# A nanobody against YcfA, a predicted RNA-binding protein

One phenylalanine dominates this site. It sits on a strand of the target, ringed by greasy side chains from the binder, with charged and polar residues around its edges. The target is YcfA, a predicted RNA-binding protein of the HicA-like mRNA interferase family with a dsRBD-like fold; the chain used may be a single domain.

Target sequence: MSPRQFPVCSGTDVVRALEKCGFEVVATRGSHCKLRQFAEDETRTVIVPLHDTLAVGTLASIVRQAGRTSERLRDLL

Starting nanobody: QVQLQESGGGLVQAGDSLRLSCAASGRSVSDLFVGWFRQAPGKEREFVAASARKGTYADSVKGRFTISRNNAKNTVYLQMNSLKPEDTAVYYCVAIDADDDSEPTIPLEDLYWGQGTQVTVSS

Predicted structure:
């Protein structure tokens, strides 16, 4: 968990960062966006709420879902 | 149940282009997250490209390869331009449901895999 390291981010900002990390938007349902990535040993899935300002706990969960991509994701936020 | 069949591989010279096809049956490609992996002899399998909305690519193929789809033909394509000898590999189409309730992390062996098509690029 890395609560203090995140700037204020919208869901859209996080989706863009994830796309730069190799995730693809595969679905949008209501106010949530689902992204997936084929990595070397697994397929990863991240769910991003499309709020204007994401809570720190939500950001921490997104980073956790990004798996081994999380370090690169942190650099882009 | 999804079955994937690759085609379009062959022997070409460096600098040539090839288009690979991945025909799906059992499910619509519009419901799938589809990608391409490749494996050269003696090397580990590596990611090449994936398509849902924008397309993502391995760094080694960016600018040269383009993934696309034709929903009416239920087929995903990999256009490979400016081919190099290091692109020589068996190319595999892979897929998973785009939007399901599956685990957030799915092992690659649990995906739907095609049988592969050989691409050989000579100098």
């Amino acid at each position: 968990m890395s609560p203090r390291q995140f700037p204020v981010c919208s869901g859209t900002d996080v989706v863009r960062a994830l796309e730069k990390c190799g995730f693809e938007v595969v679905a949008t349902r209501g106010s949530h966006c689902k992204l997936r990535q084929f990595a070397e040993d697994e397929t990863r899935t991240v769910i991003v709420p499309l709020h204007d300002t994401l809570a720190v706990g939500t950001l921490a969960s997104i980073v956790r879902q990004a798996g081994r991509t999380s370090e690169r994701l942190r650099d882009l936020l | 149940q999804v079955q994937l069949q690759e085609s379009g591989g062959g022997l070409v010279q460096a600098g040539d282009s090839l288009r690979l096809s991945c025909a799906a049956s059992g499910r619509s490609v519009s419901d799938l997250f589809v990608g391409w992996f490749r494996q050269a002899p003696g090397k580990e399998r590596e990611f090449v490209a994936a398509s849902a909305r924008k397309g993502t690519y391995a760094d080694s193929v960016k600018g040269r390869f383009t993934i696309s789809r034709n929903n009416a033909k239920n087929t995903v394509y990999l256009q490979m331009n400016s081919l190099k000898p290091e692109d020589t590999a068996v190319y595999y189409c892979v897929a998973i449901d785009a939007d399901d309730d599956s685990e957030p992390t799915i092992p690659l062996e649990d995906l739907y895999w095609g049988q592969g098509t050989q691409v050989t690029v000579s100098s």

Residues are numbered sequentially along each chain, so antibody numbering schemes do not apply. All structures and outcomes here are computed: each verdict is a structure prediction model's opinion of the interface, not a bench measurement.

The central phenylalanine is the target's F38. In the starting design, the binder's F33 (CDR1), F37 and F47 (framework), A50 (CDR2), and V94, I96 and L111 (CDR3) all lay against it. On one side, CDR2 met the target's E19 and E24, with K54 forming a salt bridge to E19. CDR3 supplied D100, salt-bridged to the target's R36, and then ran past T43 and T45 and the acidic loop E40, D41 and E42. A variant replaced the working design only if it was predicted to bind better.

## Trial 1: V to L at position 94, L to F at position 108

Swapping V to L at position 94 and L to F at position 108, both in CDR3, gave a variant predicted to bind far worse. V94 had lain against the target's F38, and L108 against E40, D41 and E42. The model could not settle on a placement for the variant. Both swaps enlarge a greasy side chain, which may have crowded the interface, but their effects cannot be separated. The starting design remained the working design.

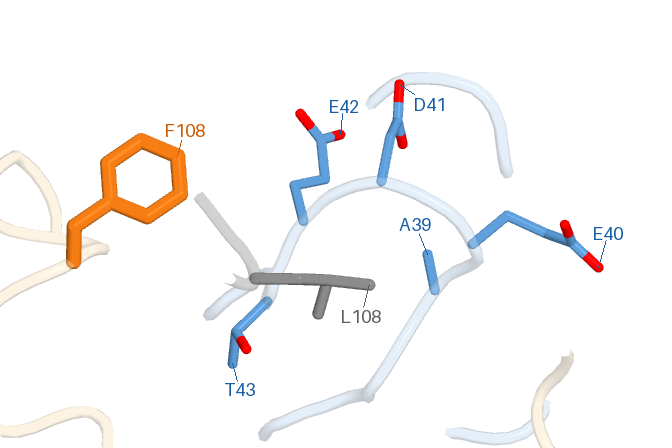
Close-up of L to F at position 108, the variant laid onto the earlier design's pose, with the old side chain gray, the new one orange and target residues A39, E40, D41, E42 and T43 blue. Only one of the repeated predictions is pictured each time, with dashes for its possible hydrogen bonds; the text follows the consensus of the predictions, so the two can differ.

## Trial 2: D to Y at position 97, L to N at position 108

With D to Y at position 97 and L to N at position 108, the variant was predicted to be a better binder, and it became the working design. Y97 kept the backbone hydrogen bond to the target's R36 that D97 had made. More changed at 108: the asparagine side chain hydrogen-bonded to T43 and to the backbone of A39, E40 and T43, while still touching D41 and E42. A polar side chain plausibly suits this polar loop better than leucine, although Y97 may share the credit.

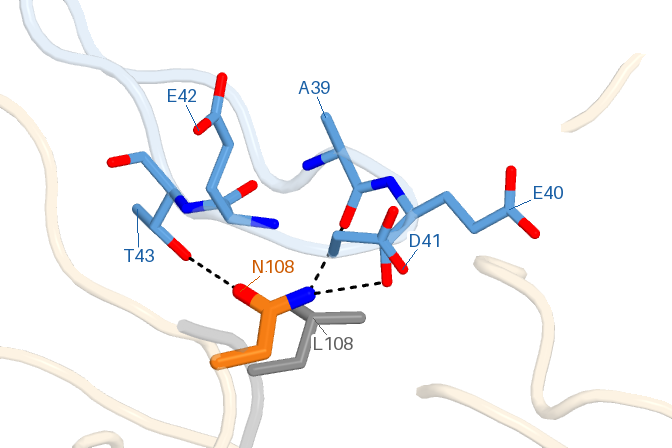
Close-up of L to N at position 108, with target residues A39, E40, D41, E42 and T43.

## Trial 3: T to V at position 56, A to S at position 98

T to V at position 56 in CDR2, paired with A to S at position 98 in CDR3, was predicted to be severely damaging. T56 had rested against the target's G22 and E24 and hydrogen-bonded to E24; A98 had touched V26 and held R36 through its backbone. No reliable pose emerged for the pair. Valine has no hydroxyl with which to replace threonine's side-chain bond, a likely part of the loss, but the serine was not tested alone.

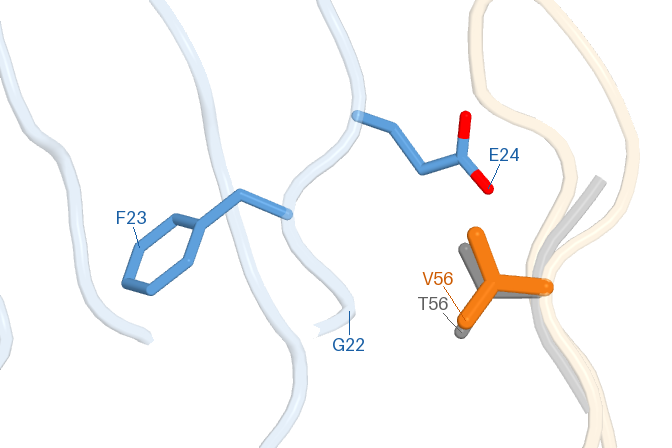
Close-up of T to V at position 56, the variant laid onto the earlier design's pose, with target residues G22, F23 and E24.

## Trial 4: A to N at position 98, E to Y at position 103

The next two CDR3 swaps, A to N at position 98 and E to Y at position 103, were together computed to be favorable, and both were carried forward. N98 stayed against the target's V26, though its backbone bond to R36 was no longer seen. E103 had made no lasting contact, whereas Y103 lay against T45, I47 and Q65 and hydrogen-bonded to Q65. An aromatic ring with a hydroxyl can serve both greasy and polar neighbors, which may explain much of the gain.

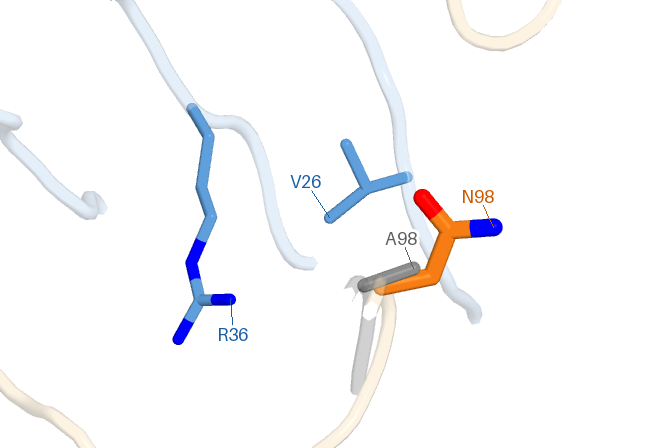
Close-up of A to N at position 98, with target residues V26 and R36.

## Trial 5: S to Y at position 51, N to S at position 108

S to Y at position 51 in CDR2 and N to S at position 108 in CDR3 made a variant expected to be a far weaker binder. Y51 only grazed the target's E24, just as S51 had. S108, however, kept none of N108's bonds to the A39–T43 stretch, and Y103 drew away from T45. Serine's shorter side chain probably could not reach what asparagine had reached. The working design was unchanged.

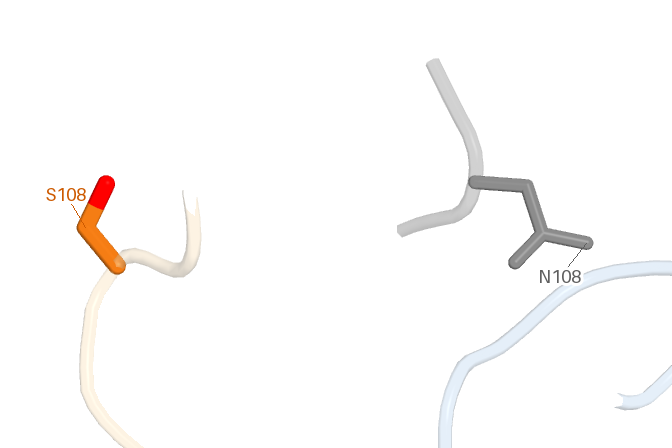
Close-up of N to S at position 108, the old binder laid onto the new pose, with no target residue close enough to be drawn.

## Trial 6: A to N at position 50, Y to N at position 103

A to N at position 50 and Y to N at position 103 were jointly predicted to be highly deleterious. A50, in CDR2, had sat against the target's F38; Y103 had covered T45, I47 and Q65. The model offered no dependable pose. Asparagine puts polarity beside F38 and removes the ring at 103, and either change could have contributed.

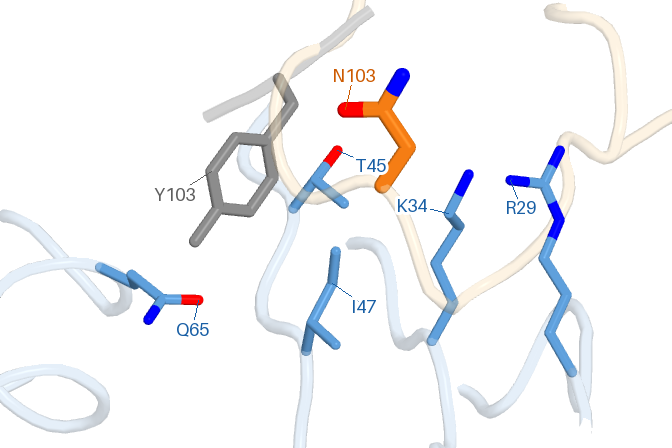
Close-up of Y to N at position 103, the variant laid onto the earlier design's pose, with target residues R29, K34, T45, I47 and Q65.

## Trial 7: F to W at position 33, L to F at position 111

F to W at position 33 in CDR1, with L to F at position 111 in CDR3, yielded a variant predicted to bind much worse than the working design. F33 had touched the target's V26, R36, Q37 and F38, and L111 had also lain against F38. Their replacements had no trustworthy placement. Both are larger, so crowding around F38 is a reasonable inference.

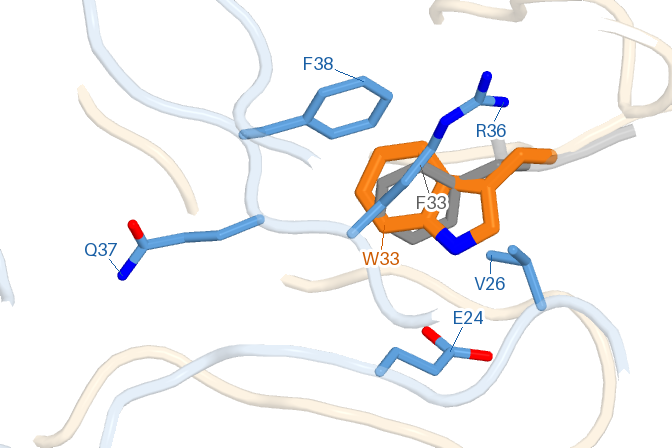
Close-up of F to W at position 33, with target residues E24, V26, R36, Q37 and F38.

## Trial 8: T to L at position 56, Y to Q at position 97

The pair T to L at position 56 and Y to Q at position 97 was computed to be strongly unfavorable. In the working design, T56 rested against the target's G22, and Y97 held R36 through its backbone. Neither contact could be traced with confidence in the variant. Leucine is bulkier than threonine and lacks its hydroxyl, but the contacts do not show which swap mattered.

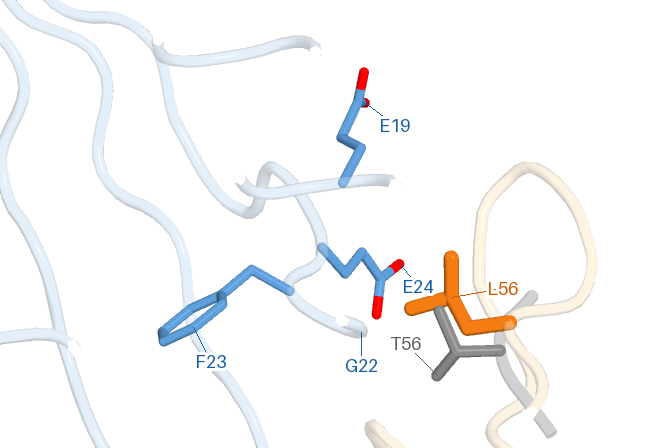
Close-up of T to L at position 56, with target residues E19, G22, F23 and E24.

## Trial 9: D to I at position 100, Y to F at position 103

For D to I at position 100 and Y to F at position 103, both in CDR3, the forecast was a far weaker binder. D100 had paired its charge with the target's R36 and bonded to K34 through its backbone; Y103 had hydrogen-bonded to Q65. Isoleucine cannot form a salt bridge, and phenylalanine has no hydroxyl. The lost charge is a likely contributor, but the trial does not isolate it.

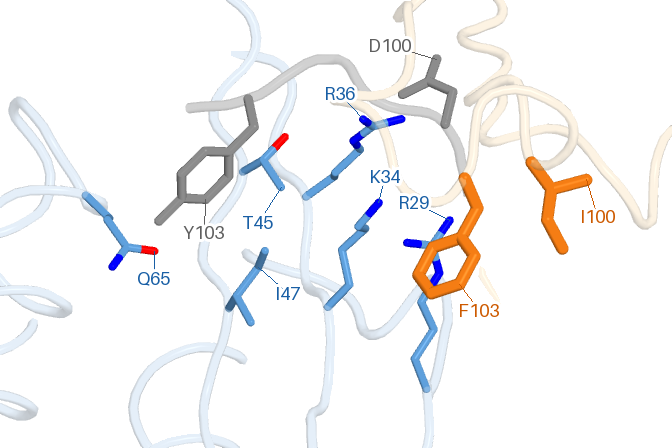
Close-up of Y to F at position 103 and D to I at position 100, the variant laid onto the earlier design's pose, with target residues R29, K34, R36, T45, I47 and Q65.

## Trial 10: V to P at position 34, L to Y at position 111

V to P at position 34 in CDR1 and L to Y at position 111 in CDR3 were predicted to be badly damaging in combination. V34 had only skimmed the target's F38, while L111 lay squarely against it. The variant's pose was unresolved. Proline may have disturbed the local backbone, and tyrosine is larger and more polar than leucine; the two effects remain tangled.

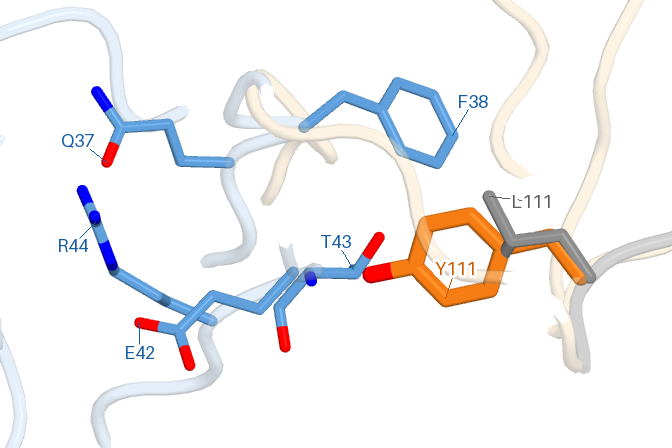
Close-up of L to Y at position 111, the variant laid onto the earlier design's pose, with target residues Q37, F38, E42, T43 and R44.

## Trial 11: I to L at position 106, N to R at position 108

Changing I to L at position 106 and N to R at position 108 produced a variant predicted to bind far worse. L106 kept its backbone pairing with the target's T43 but lost the side-chain contact there. R108 still bonded to the backbone of A39 and E40 and touched D41, yet gave up its bonds to T43. D99 also lost its salt bridge with K34. Positive charge near an acidic loop evidently did not compensate in the model.

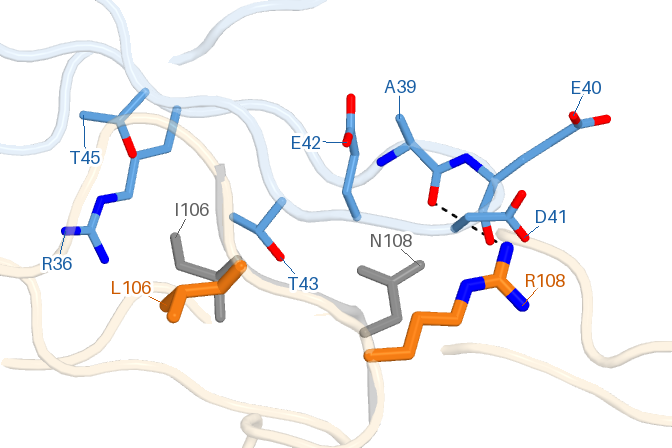
Close-up of N to R at position 108 and I to L at position 106, with target residues R36, A39, E40, D41, E42, T43 and T45.

## Trial 12: Y to K at position 103, N to K at position 108

Two lysines, Y to K at position 103 and N to K at position 108, gave a variant predicted to bind worse, a plain loss rather than a large one. K103 just brushed the target's T45, and K108 made only glancing contact with E40, D41 and E42. N98 and D100 gained backbone bonds, but these did not offset the loss. Lysine offers neither tyrosine's ring nor asparagine's side-chain amide.

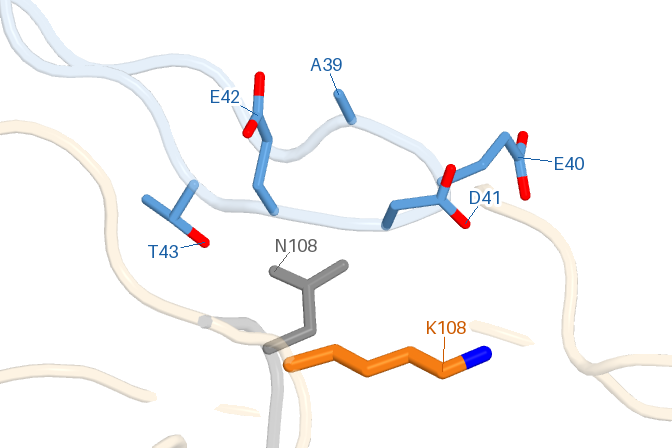
Close-up of N to K at position 108, with target residues A39, E40, D41, E42 and T43.

## Trial 13: G to A at position 55, S to T at position 102

G to A at position 55 in CDR2 and S to T at position 102 in CDR3, though small changes, were together predicted to be very harmful. G55 had brushed the target's E24, and S102 had held R36 through its backbone. The model lost confidence in the pose. Each swap adds a methyl group, and tight surroundings might explain the result, but the contacts do not establish this.

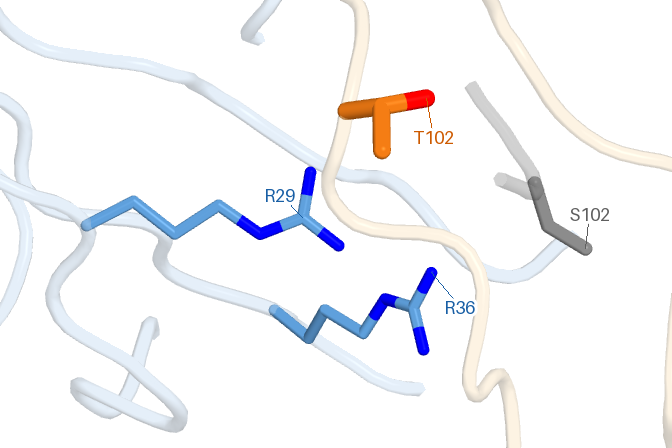
Close-up of S to T at position 102, the variant laid onto the earlier design's pose, with target residues R29 and R36.

## Trial 14: S to Y at position 51, P to A at position 107

S to Y at position 51, this time with P to A at position 107 in CDR3, was predicted to be beneficial, and the variant became the working design. The contacts do not explain why: Y51 still only skimmed the target's E24, and A107, like P107, made no lasting contact. Elsewhere, K54 settled against E19 and N98 gained a backbone bond to K34, while D99 lost its contacts with A27 and R29. Trial 5 had placed Y51 in the same background, so its poor forecast probably owed much to S108.

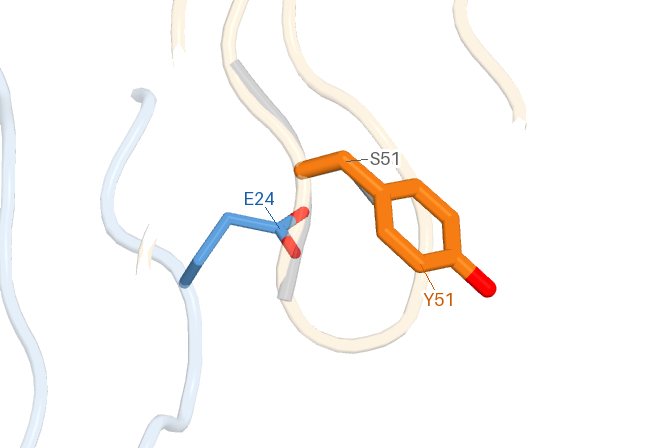
Close-up of S to Y at position 51, with target residue E24.

## Trial 15: N to L at position 98, Y to E at position 103

N to L at position 98 and Y to E at position 103 made for a much weaker predicted binder. N98 had touched the target's V26 and bonded to K34 and R36 through its backbone; L98 held none of these. E103, the starting residue restored, lost the contacts with T45, I47 and Q65. The whole pose shifted, and F33 left E24. Losing the tyrosine ring probably contributed, alongside the change at 98.

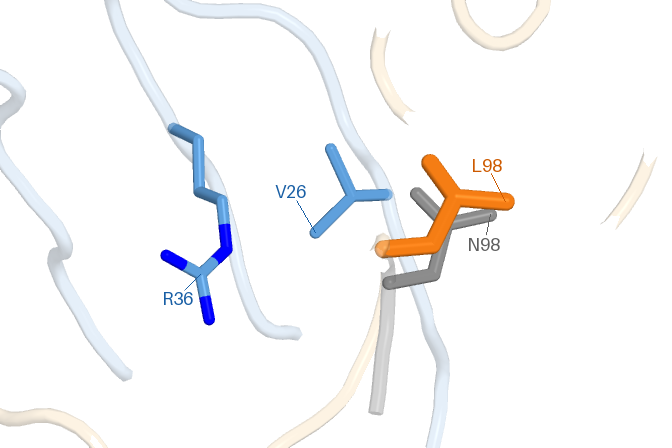
Close-up of N to L at position 98, with target residues V26 and R36.

## Trial 16: G to F at position 35, T to S at position 56

G to F at position 35 in CDR1, joined to T to S at position 56 in CDR2, was expected to weaken binding greatly. G35 had barely reached the target's F38, while T56 lay against G22 and E24. No firm pose was found. Phenylalanine is far larger than glycine and may have crowded the center; serine keeps the hydroxyl but loses threonine's methyl group.

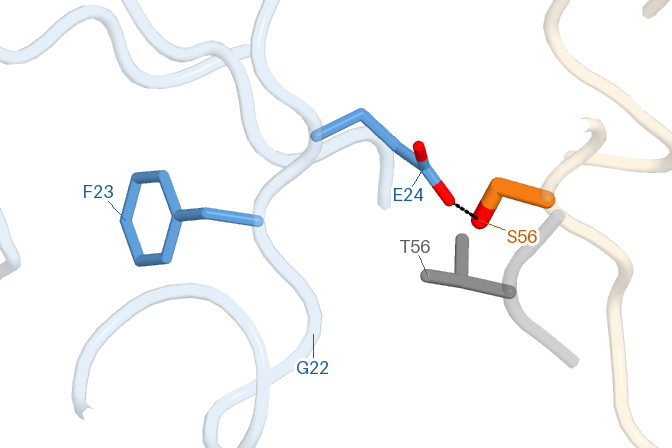
Close-up of T to S at position 56, with target residues G22, F23 and E24.

## Trial 17: G to R at position 55, L to Y at position 111

With G to R at position 55 and L to Y at position 111, the variant was computed to be far less favorable than the working design. G55 had bonded to the target's E24 through its backbone, and L111 had lain against F38 and T43. The variant had no pose worth trusting. Arginine's charge could in principle suit E24, but its bulk may not suit a glycine position.

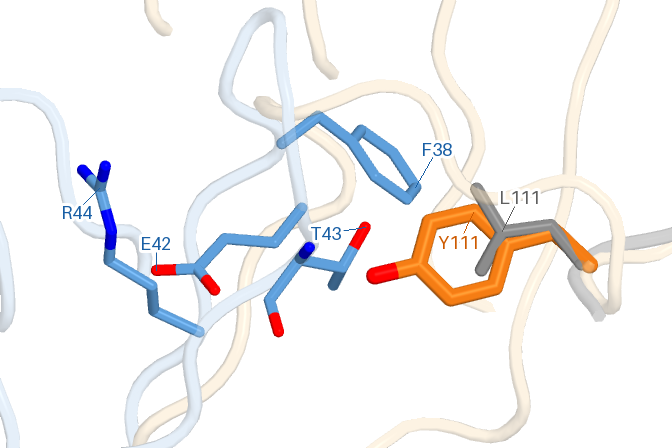
Close-up of L to Y at position 111, the variant laid onto the earlier design's pose, with target residues F38, E42, T43 and R44.

## Trial 18: D to E at position 100, T to L at position 105

D to E at position 100 and T to L at position 105, neighbors in CDR3, were predicted to be strongly deleterious as a pair. D100 had been salt-bridged to the target's R36, but E100 merely grazed R29. L105 lost T105's contact with E42. Glutamate keeps the charge on a longer side chain, so length as well as charge seems to matter at 100.

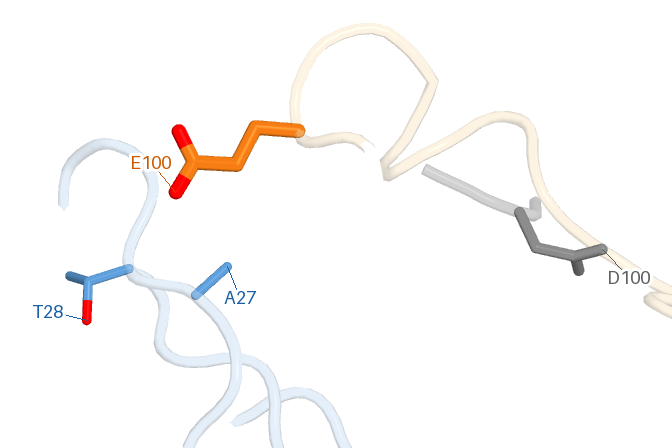
Close-up of D to E at position 100, the old binder laid onto the new pose, with target residues A27 and T28.

## Trial 19: F to Y at position 33, K to D at position 54

F to Y at position 33 in CDR1 and K to D at position 54 in CDR2 gave a variant predicted to bind far worse. F33 had touched the target's E24, V26, R36, Q37 and F38; K54 had been salt-bridged to E19. The variant's pose was too uncertain to read. Aspartate reverses the charge facing E19, a probable source of repulsion, while tyrosine adds a polar group in a greasy setting.

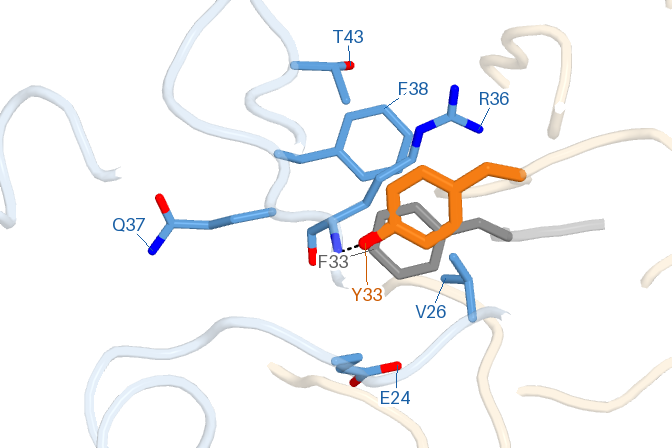
Close-up of F to Y at position 33, with target residues E24, V26, R36, Q37, F38 and T43.

## The best design

The overall best was the variant from trial 14. It carries Y51, Y97, N98, Y103, A107 and N108, and is predicted to bind far better than the starting design, with a confident modelled interface.

Final nanobody: QVQLQESGGGLVQAGDSLRLSCAASGRSVSDLFVGWFRQAPGKEREFVAAYARKGTYADSVKGRFTISRNNAKNTVYLQMNSLKPEDTAVYYCVAIYNDDDSYPTIANEDLYWGQGTQVTVSS

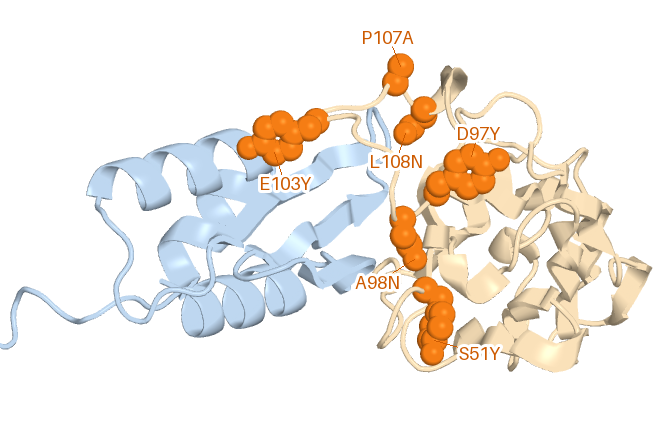
The whole final complex, with the target pale blue, the binder pale orange and the side chains that differ from the start shown as orange spheres.

## What this target wants from a binder

Around the target's F38, the predictions favor a close, greasy fit: phenylalanine at 33, alanine at 50, valine at 94 and leucine at 111. Larger or more polar replacements there all fared badly, though always alongside another swap.

In CDR2, they favor lysine at 54 to face E19, glycine at 55 and threonine at 56. Avoid reversing the charge at 54 or adding bulk at 55. Valine, leucine and serine each failed at 56, again never alone.

In CDR3, aspartate at 100 suits R36; neither an uncharged side chain nor the longer glutamate matched it. Tyrosine at 103 offers a ring for T45 and I47 and a polar group for Q65, and none of the replacements tried held up. Asparagine at 108 suits the A39–T43 stretch: leucine was there at the start, and phenylalanine, serine, arginine and lysine all appeared in losing variants. Positive charge alone is a poor substitute for its hydrogen bonds. Asparagine at 98 is also favored, with less certainty about why.

Tyrosine at 51 and alanine at 107 came as a pair, with a benefit the contacts leave unexplained. The broad lesson is to keep the center greasy and snug, match charges at the edges, and give the polar loop a side chain that can hydrogen-bond.